Researcher: How does a nanobody grip a site where loops rich in glycine and cysteine offer little side chain to hold, and polar groups sit beside hydrophobic ones? The target is Protein yippee-like, from Otophysi.

Target sequence: MADYRNCSVLQCMTCNTVLGDSLGICGEVQSLQSIICLKVTEDVKVDKKLEMSLNGQLAFSTYQVLHCAGCHGAVGLALHSTPEHLSALRNLFLLRKELMNCYMLRSGTCVKASKVNFKHRPVDKNIKELKQDLEAQLKQVKILEEMMEKLYTDSVSVV

Starting nanobody: QVQLQESGGGLVQAGGSLRLSCAGSGRTGTIGLRAWFRQAPGKEREFVSSIMIDDGDAVYRDSVKGRFTIARDNAANAVYLQMNSLKPEDTAVYYCAAQDAETLQWYWGQGTQVTVSS

Backbone model:
Amino acid sequence: MADYRNCSVLQCMTCNTVLGDSLGICGEVQSLQSIICLKVTEDVKVDKKLEMSLNGQLAFSTYQVLHCAGCHGAVGLALHSTPEHLSALRNLFLLRKELMNCYMLRSGTCVKASKVNFKHRPVDKNIKELKQDLEAQLKQVKILEEMMEKLYTDSVSVV
Amino acid sequence: QVQLQESGGGLVQAGGSLRLSCAGSGRTGTIGLRAWFRQAPGKEREFVSSIMIDDGDAVYRDSVKGRFTIARDNAANAVYLQMNSLKPEDTAVYYCAAQDAETLQWYWGQGTQVTVSS
């Protein structure tokens, strides 16, 4: 089974729209057949409607459905509140493995995400550490983007 | 558990029109999205159009906007693709598809051939 670290992007299997990349992948949760993502692309649309599960593996969780912007297809869930045993997944994006293709950077080929191993270190510790690190880096990038945008806007306004 | 059957394909002159139909049967009560895809010989299958069953919101591939219209008939459990101003590059096997809103499972029809001659 291929290792996800060689995957550069996740694509909607139905329409090939890019929905995520390897930098945003934190692992997988087998019981939900889902790839755990800290970040997704702009082409993942989060449904405004907050839903609650009453039974099953997501019992007593609230979530929003994720849709692909390219075809409207549902592709996963964003979890909000959960029971304790799912607490590591709170505020993360879950993309269904069976609905994703991986573009493998080294070989330049696409493989089904269901054929890729996204598991790595123990989830409860590694996900929290990775989430904190990635969130800190993302915040810095956003600050730099805002500063660059302000400088451009000021330049255009003067001219 | 969902069966989809396309009809309405055929041969048409460039500039002409065709209307494709897709009948659904089986357990369709949780289907949230219906769609059309197409595949030309030697090419990958590509998205054409989709429609949300709840509100009728439709999305189109850029190359068909203004020429194709997707429509739904929830009572008949059917969707349609009205294809106007057809071009030779529209030649393909057209597949209807449906996605279950609860399981996220996709279902596909057998396909119907559309051929647009010069």
């Amino acid at each position: 089974m291929a290792d996800y670290r060689n995957c550069s992007v996740l694509q909607c299997m139905t329409c090939n729209t890019v929905l995520g990349d390897s930098l945003g992948i934190c692992g997988e949760v087998q019981s939900l057949q889902s790839i755990i993502c800290l970040k997704v692309t702009e082409d993942v649309k989060v449904d405004k409607k907050l839903e609650m599960s009453l039974n099953g593996q997501l019992a007593f969780s609230t979530y929003q459905v994720l849709h692909c912007a390219g075809c409207h297809g549902a592709v996963g869930l964003a979890l909000h509140s959960t029971p304790e045993h799912l607490s590591a997944l709170r505020n993360l994006f879950l993309l269904r493995k069976e609905l994703m293709n991986c573009y493998m950077l080294r070989s330049g080929t696409c493989v089904k995400a269901s054929k890729v191993n996204f598991k790595h270190r123990p989830v409860d510790k590694n996900i929290k550490e990775l989430k904190q690190d990635l969130e800190a880096q993302l915040k810095q990038v956003k600050i730099l983007e805002e500063m660059m945008e302000k400088l451009y806007t000021d330049s255009v306004s003067v001219v | 558990q969902v069966q989809l059957q396309e009809s309405g394909g055929g041969l048409v002159q460039a500039g002409g029109s065709l209307r494709l139909s897709c009948a659904g049967s089986g357990r369709t009560g949780t289907i949230g999205l219906r769609a059309w895809f197409r595949q030309a010989p030697g090419k990958e299958r590509e998205f054409v159009s989709s429609i949300m069953i709840d509100d009728g919101d439709a999305v189109y591939r850029d190359s068909v906007k203004g020429r194709f219209t997707i429509a739904r008939d929830n009572a008949a459990n059917a969707v349609y693709l009205q294809m106007n101003s057809l071009k030779p590059e529209d030649t393909a096997v057209y597949y209807c598809a449906a996605q279950d809103a609860e399981t996220l499972q996709w279902y596909w029809g057998q396909g119907t051939q559309v051929t647009v001659s010069s």

Modeller: Every structure and binding outcome here comes from computation rather than measurement. Numbering runs sequentially along each chain, not by an antibody scheme.

Researcher: The first round is Ser50Thr/Leu104Phe. In CDR2, Ser50 hydrogen-bonds to the backbone of target Cys71. In CDR3, Leu104 rests on target Ala74, Val75, Arg96 and Leu99. What happens?

Modeller: Predicted affinity increases, and this becomes the current lead. Thr50 keeps the hydrogen bond and adds packing against Cys71. Phe104 trades target Val75 for Val65, Gly76 and Leu77. The ring probably covers this largely hydrophobic patch more fully, though either substitution could be responsible.

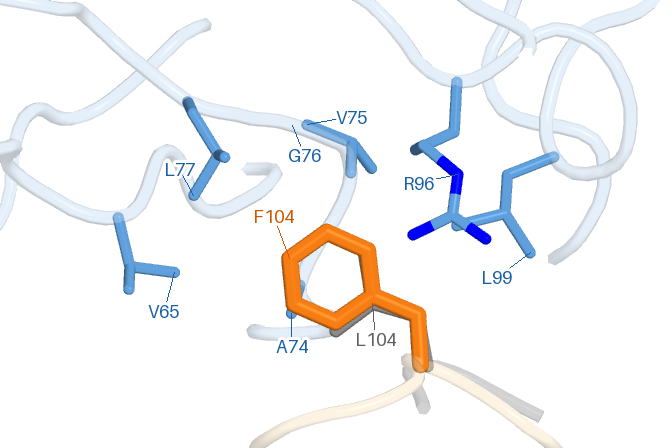
Leu104Phe near target Val65, Ala74, Arg96 and Leu99, with the old side chain gray, the new one orange and target residues blue. In every panel, a dashed line is a polar contact in that particular model; the text counts only contacts that most of the models share.

Researcher: What about Thr103Arg/Phe104Gln? Thr103 in CDR3 makes a backbone hydrogen bond to target Arg96, and Phe104 covers that patch.

Modeller: Predicted affinity is far lower, and no reliable binding arrangement emerges. Polar glutamine may suit the patch poorly, and the new arginine may be repelled by Arg96.

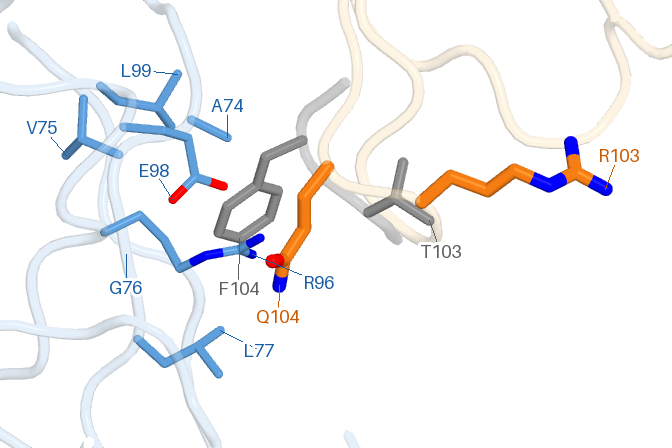
Thr103Arg/Phe104Gln overlaid on the earlier design's pose, near target Ala74, Arg96, Glu98 and Leu99.

Researcher: Leu33 in CDR1 and Met52 in CDR2 both lie against target His72. How does Leu33Asn/Met52His fare?

Modeller: It is computed to be unfavorable. Asn33 only grazes target His67, His72 and Ala74, while His52 just brushes His67. Binder Asp57 also loses His72. Looser packing around that histidine may outweigh the contacts gained elsewhere.

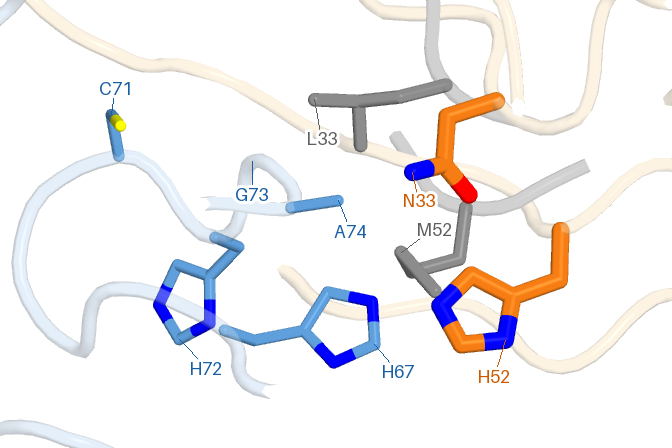
Leu33Asn/Met52His beside target His67, His72 and Ala74.

Researcher: Next is Gln99Tyr/Trp106Thr, in CDR3. Gln99 touches target Ala74 and hydrogen-bonds to its backbone, while Trp106 lightly contacts target Thr14 and Leu99.

Modeller: The pair is predicted to destabilize the complex greatly, leaving the binder's placement uncertain. Tyrosine probably cannot reproduce the glutamine's hydrogen bond, but losing the large tryptophan ring may matter too.

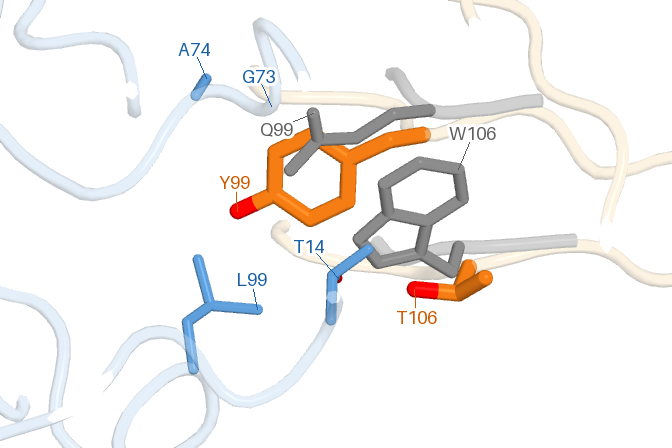
Gln99Tyr/Trp106Thr overlaid on the earlier design's pose, near target Thr14, Gly73, Ala74 and Leu99.

Researcher: And Thr50Phe/Asp57Asn/Phe104Met? Thr50 bonds to the backbone of target Cys71, Asp57 in CDR2 leans on target His72, and Phe104 occupies the hydrophobic patch.

Modeller: Predicted affinity decreases sharply, with no dependable pose. Phe50 has no hydroxyl for the bond and may crowd the target loop, although its effect cannot be separated from the other two.

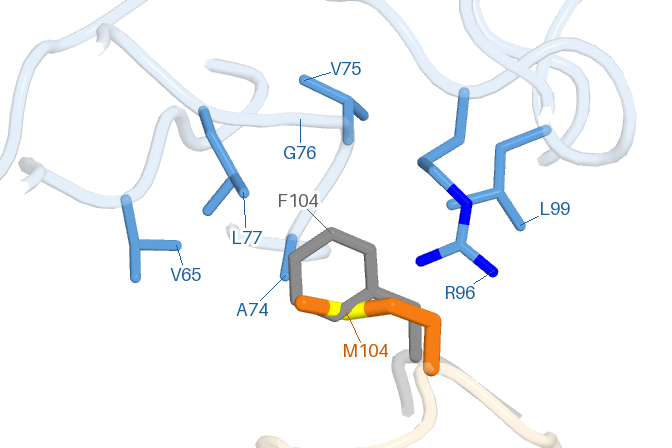
Phe104Met overlaid on the earlier design's pose, near target Val65, Ala74, Arg96 and Leu99.

Researcher: What does Met52Phe/Trp106Phe do? Met52 sits against target His72, and Trp106 only skims target Thr14 and Leu99.

Modeller: It is computed to be strongly unfavorable. Phe52 hardly reaches target His67 and His72, and Phe106 is similarly loose. Binder Leu33 loses His72 and Thr50 loses its packing on target Cys71, while some framework contacts appear. Neither ring seems well seated, and the cost could come from either.

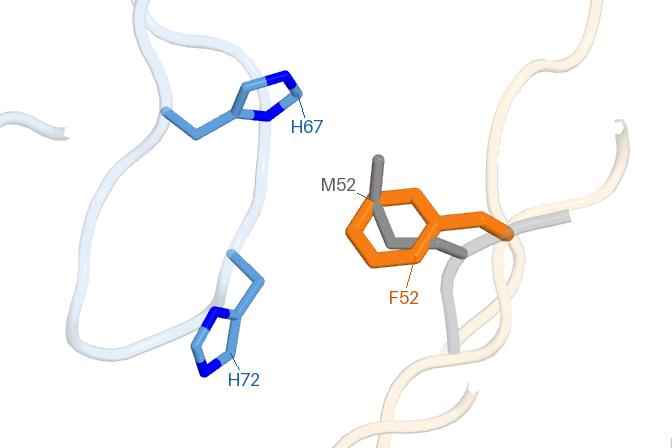
Met52Phe beside target His67 and His72.

Researcher: Consider Met52Tyr/Val59Phe. Both old residues belong to CDR2 and contact target His72.

Modeller: Predicted affinity is higher, so both join Thr50 and Phe104 in the current lead. Tyr52 lies against target His67 and hydrogen-bonds to it and to the backbone of His72, while Phe59 rests on His72. Elsewhere, binder Trp106 now packs against and hydrogen-bonds to target Thr14, and framework Glu44 bonds to target Asn16, though some other packing is lost. Aromatic rings plausibly suit the flat histidines and may help settle the whole interface.

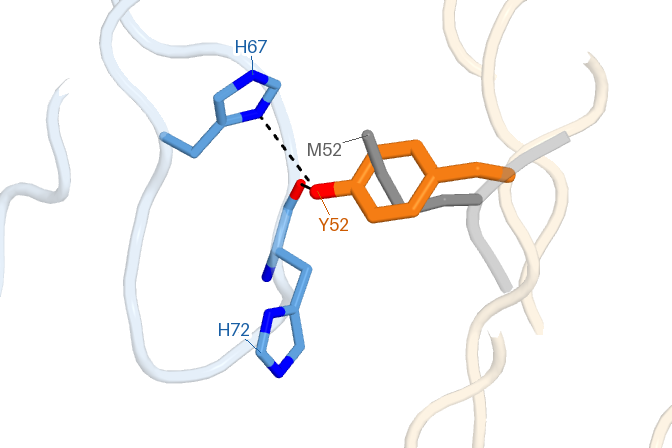
Met52Tyr beside target His67 and His72.

Researcher: Then comes Phe59Arg/Phe104Tyr, replacing the rings on target His72 and the hydrophobic patch.

Modeller: Predicted affinity is much lower. Yet Arg59 still touches His72, and Tyr104 keeps the patch except for target Leu77, so the contacts hardly explain the size of the drop. Partly burying a charge or a hydroxyl may be costly.

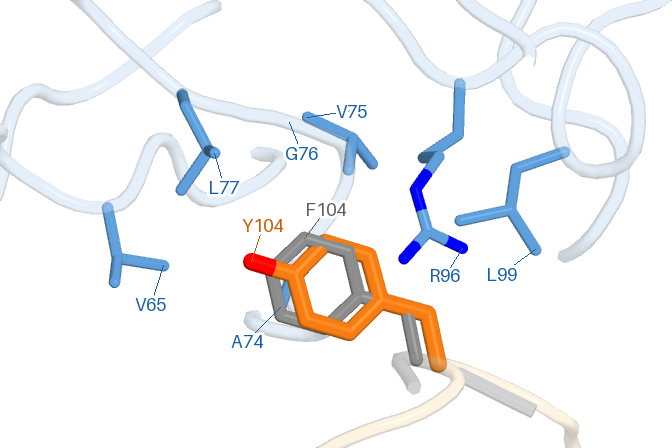
Phe104Tyr among target Val65, Ala74, Leu77, Arg96 and Leu99.

Researcher: How about Thr50Pro/Tyr52Phe/Phe59Gly? Thr50 now only brushes target Cys71 and His72, Tyr52 bonds to both target histidines, and Phe59 covers His72.

Modeller: Together they are predicted to destabilize the complex severely, and no trustworthy pose remains. Proline may distort the start of CDR2, and glycine leaves no side chain to meet His72. Phe52 cannot be judged separately here.

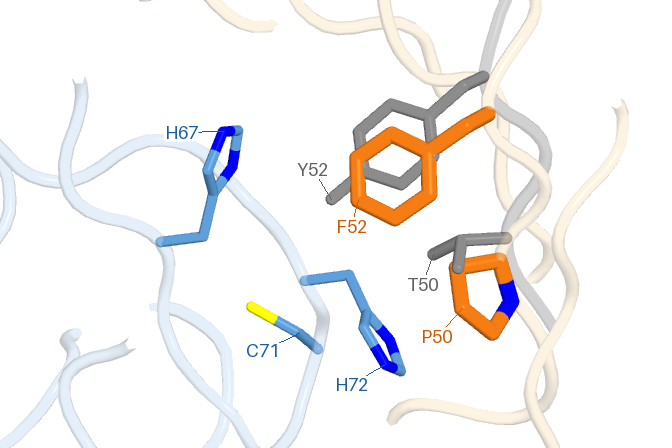
Thr50Pro/Tyr52Phe near target His67, Cys71 and His72.

Researcher: Thr103Phe/Phe104Leu changes the residue with the backbone bond to target Arg96, plus the ring on the patch. What is predicted?

Modeller: A large decrease in predicted affinity, without a well-defined pose. Leucine occupies the patch in the starting design, so it seems an incomplete explanation. A bulky Phe103 may also disturb the shape of CDR3.

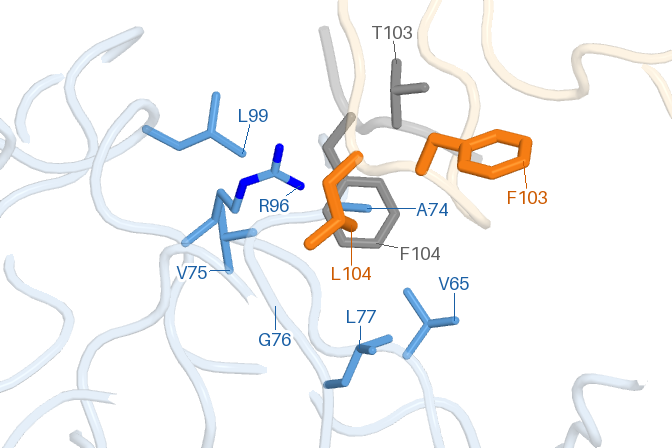
Thr103Phe/Phe104Leu near target Ala74, Val75, Arg96 and Leu99.

Researcher: Take Thr50Ser/Phe59Val/Trp106Phe. Thr50 skims the target's Cys71 loop, Phe59 meets target His72, and Trp106 lies on target Thr14 and Gly73, hydrogen-bonding to Thr14.

Modeller: This round is computed to be highly unfavorable. Ser50 regains the Cys71 backbone bond and Val59 still touches His72. Phe106 contacts Thr14 but lacks the ring NH to bond with it. In the framework, Glu44 loses target Asn16 and Trp108 loses Thr14. Both rounds containing Trp106Phe fare badly, which suggests tryptophan matters, though neither isolates it.

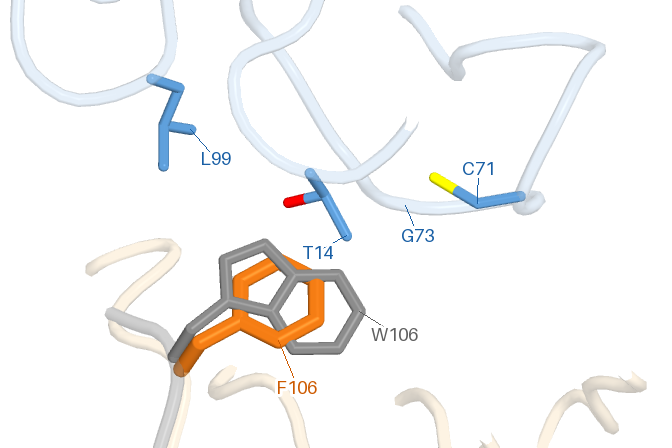
Trp106Phe near target Thr14, Cys71, Gly73 and Leu99.

Researcher: What of Thr50Asn/Tyr52Arg? Thr50 has only glancing contacts, whereas Tyr52 bonds to target His67 and the His72 backbone.

Modeller: Predicted affinity decreases steeply. Asn50 scarcely reaches target Thr14 and Cys71. Arg52 lies on His72 but gives up His67 and the hydrogen bonds, and binder Trp106 loses its hold on Thr14. A flexible, charged chain is probably a poor substitute for a ring here.

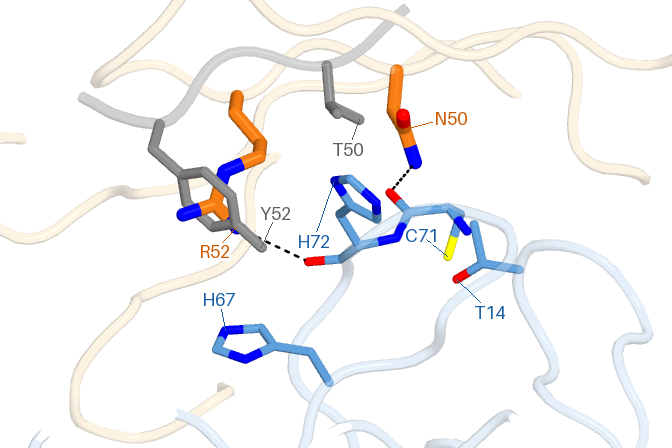
Thr50Asn/Tyr52Arg near target Thr14, His67, Cys71 and His72.

Researcher: And Thr50Val/Gln99Arg? Thr50 sits loosely by target Cys71, while Gln99 contacts target Gly73 and Ala74 and bonds to the Ala74 backbone.

Modeller: Predicted affinity is far lower, and the binder cannot be placed with confidence. Arginine may be too long for that close approach to the backbone, and valine removes the hydroxyl at position 50.

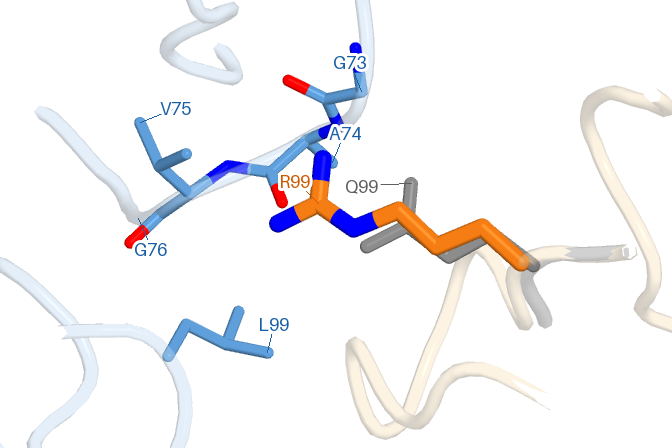
Gln99Arg overlaid on the earlier design's pose, near target Gly73, Ala74 and Val75.

Researcher: How does Thr50Asn/Phe104Ser/Trp106Arg do? Thr50 grazes target Cys71, Phe104 fills the patch, and Trp106 holds target Thr14 and Gly73.

Modeller: It is predicted to destabilize the complex markedly, with no credible pose. Exchanging both CDR3 rings for polar side chains probably removes much of the buried hydrophobic surface.

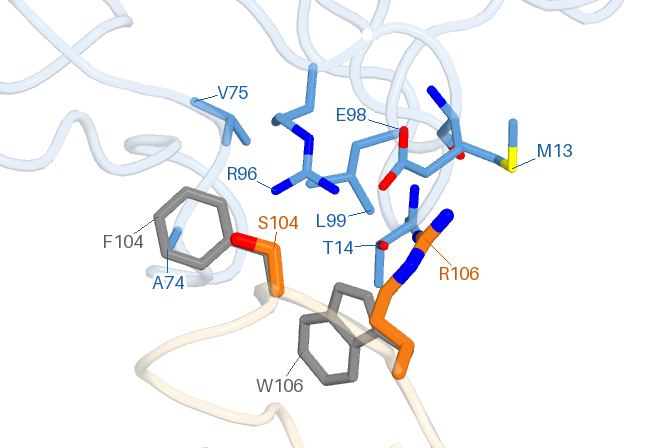
Phe104Ser/Trp106Arg overlaid on the earlier design's pose, near target Thr14, Ala74, Arg96 and Leu99.

Researcher: Now Gly29Ser/Thr50Ser/Tyr52Phe. Gly29 in CDR1 has no consistent target contact, Thr50 brushes target Cys71 and His72, and Tyr52 rests on target His67 while bonding to both histidines.

Modeller: The combination is computed to be favorable and becomes the current lead. Ser29 makes no consistent contact either, Ser50 restores the Cys71 backbone bond, and Phe52 stays against His67 without the tyrosine's hydrogen bonds. The tyrosine hydroxyl therefore appears dispensable in this setting. The restored bond may help, but no single substitution can take the credit.

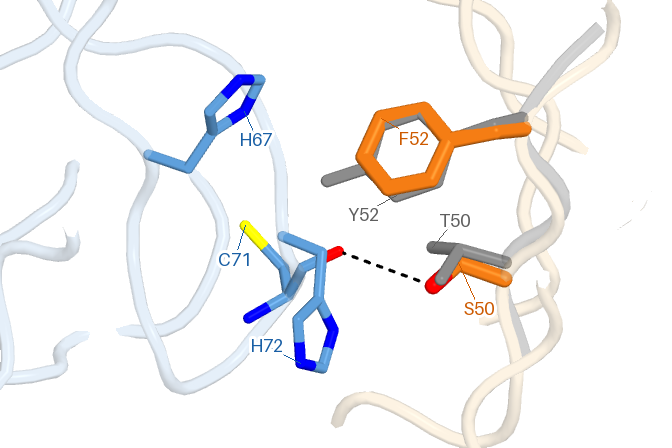
Thr50Ser/Tyr52Phe near target His67, Cys71 and His72.

Researcher: Which design is best overall?

Modeller: That one, with predicted affinity far higher than at the start. It carries Gly29Ser/Met52Phe/Val59Phe/Leu104Phe, with position 50 back at serine.

Final nanobody: QVQLQESGGGLVQAGGSLRLSCAGSGRTSTIGLRAWFRQAPGKEREFVSSIFIDDGDAFYRDSVKGRFTIARDNAANAVYLQMNSLKPEDTAVYYCAAQDAETFQWYWGQGTQVTVSS

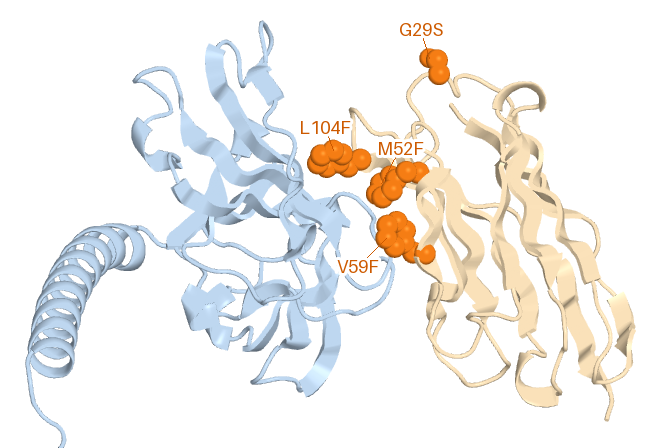
The whole final complex, with the target pale blue, the binder pale orange and side chains that differ from the start as orange spheres.

Researcher: So what does this target want from a binder?

Modeller: The predictions favor aromatic packing combined with hydrogen bonds to the target's backbone. In CDR3, that means Phe104 on the patch around target Ala74, Val75 and Leu99, and Trp106 on target Thr14 and Gly73. They also favor keeping Gln99 bonded to the Ala74 backbone and Thr103 with its backbone bond to target Arg96.

In CDR2, they favor a small hydroxyl-bearing residue at 50 by target Cys71, phenylalanine at 59 on target His72, and phenylalanine or tyrosine at 52 on target His67. Context matters, since those rings at 52 appear in improved designs only alongside Phe59 and Trp106. Framework Phe37, Glu44, Arg45, Phe47 and Trp108 complete the modelled interface along the target's Thr14 and Cys71 loops.

The predictions disfavor designs that put arginine at these CDR contacts, polar groups at 104, proline or a large ring at 50, or replacements at Gln99 and Trp106. Because every round combines substitutions, each preference for a single position remains an inference.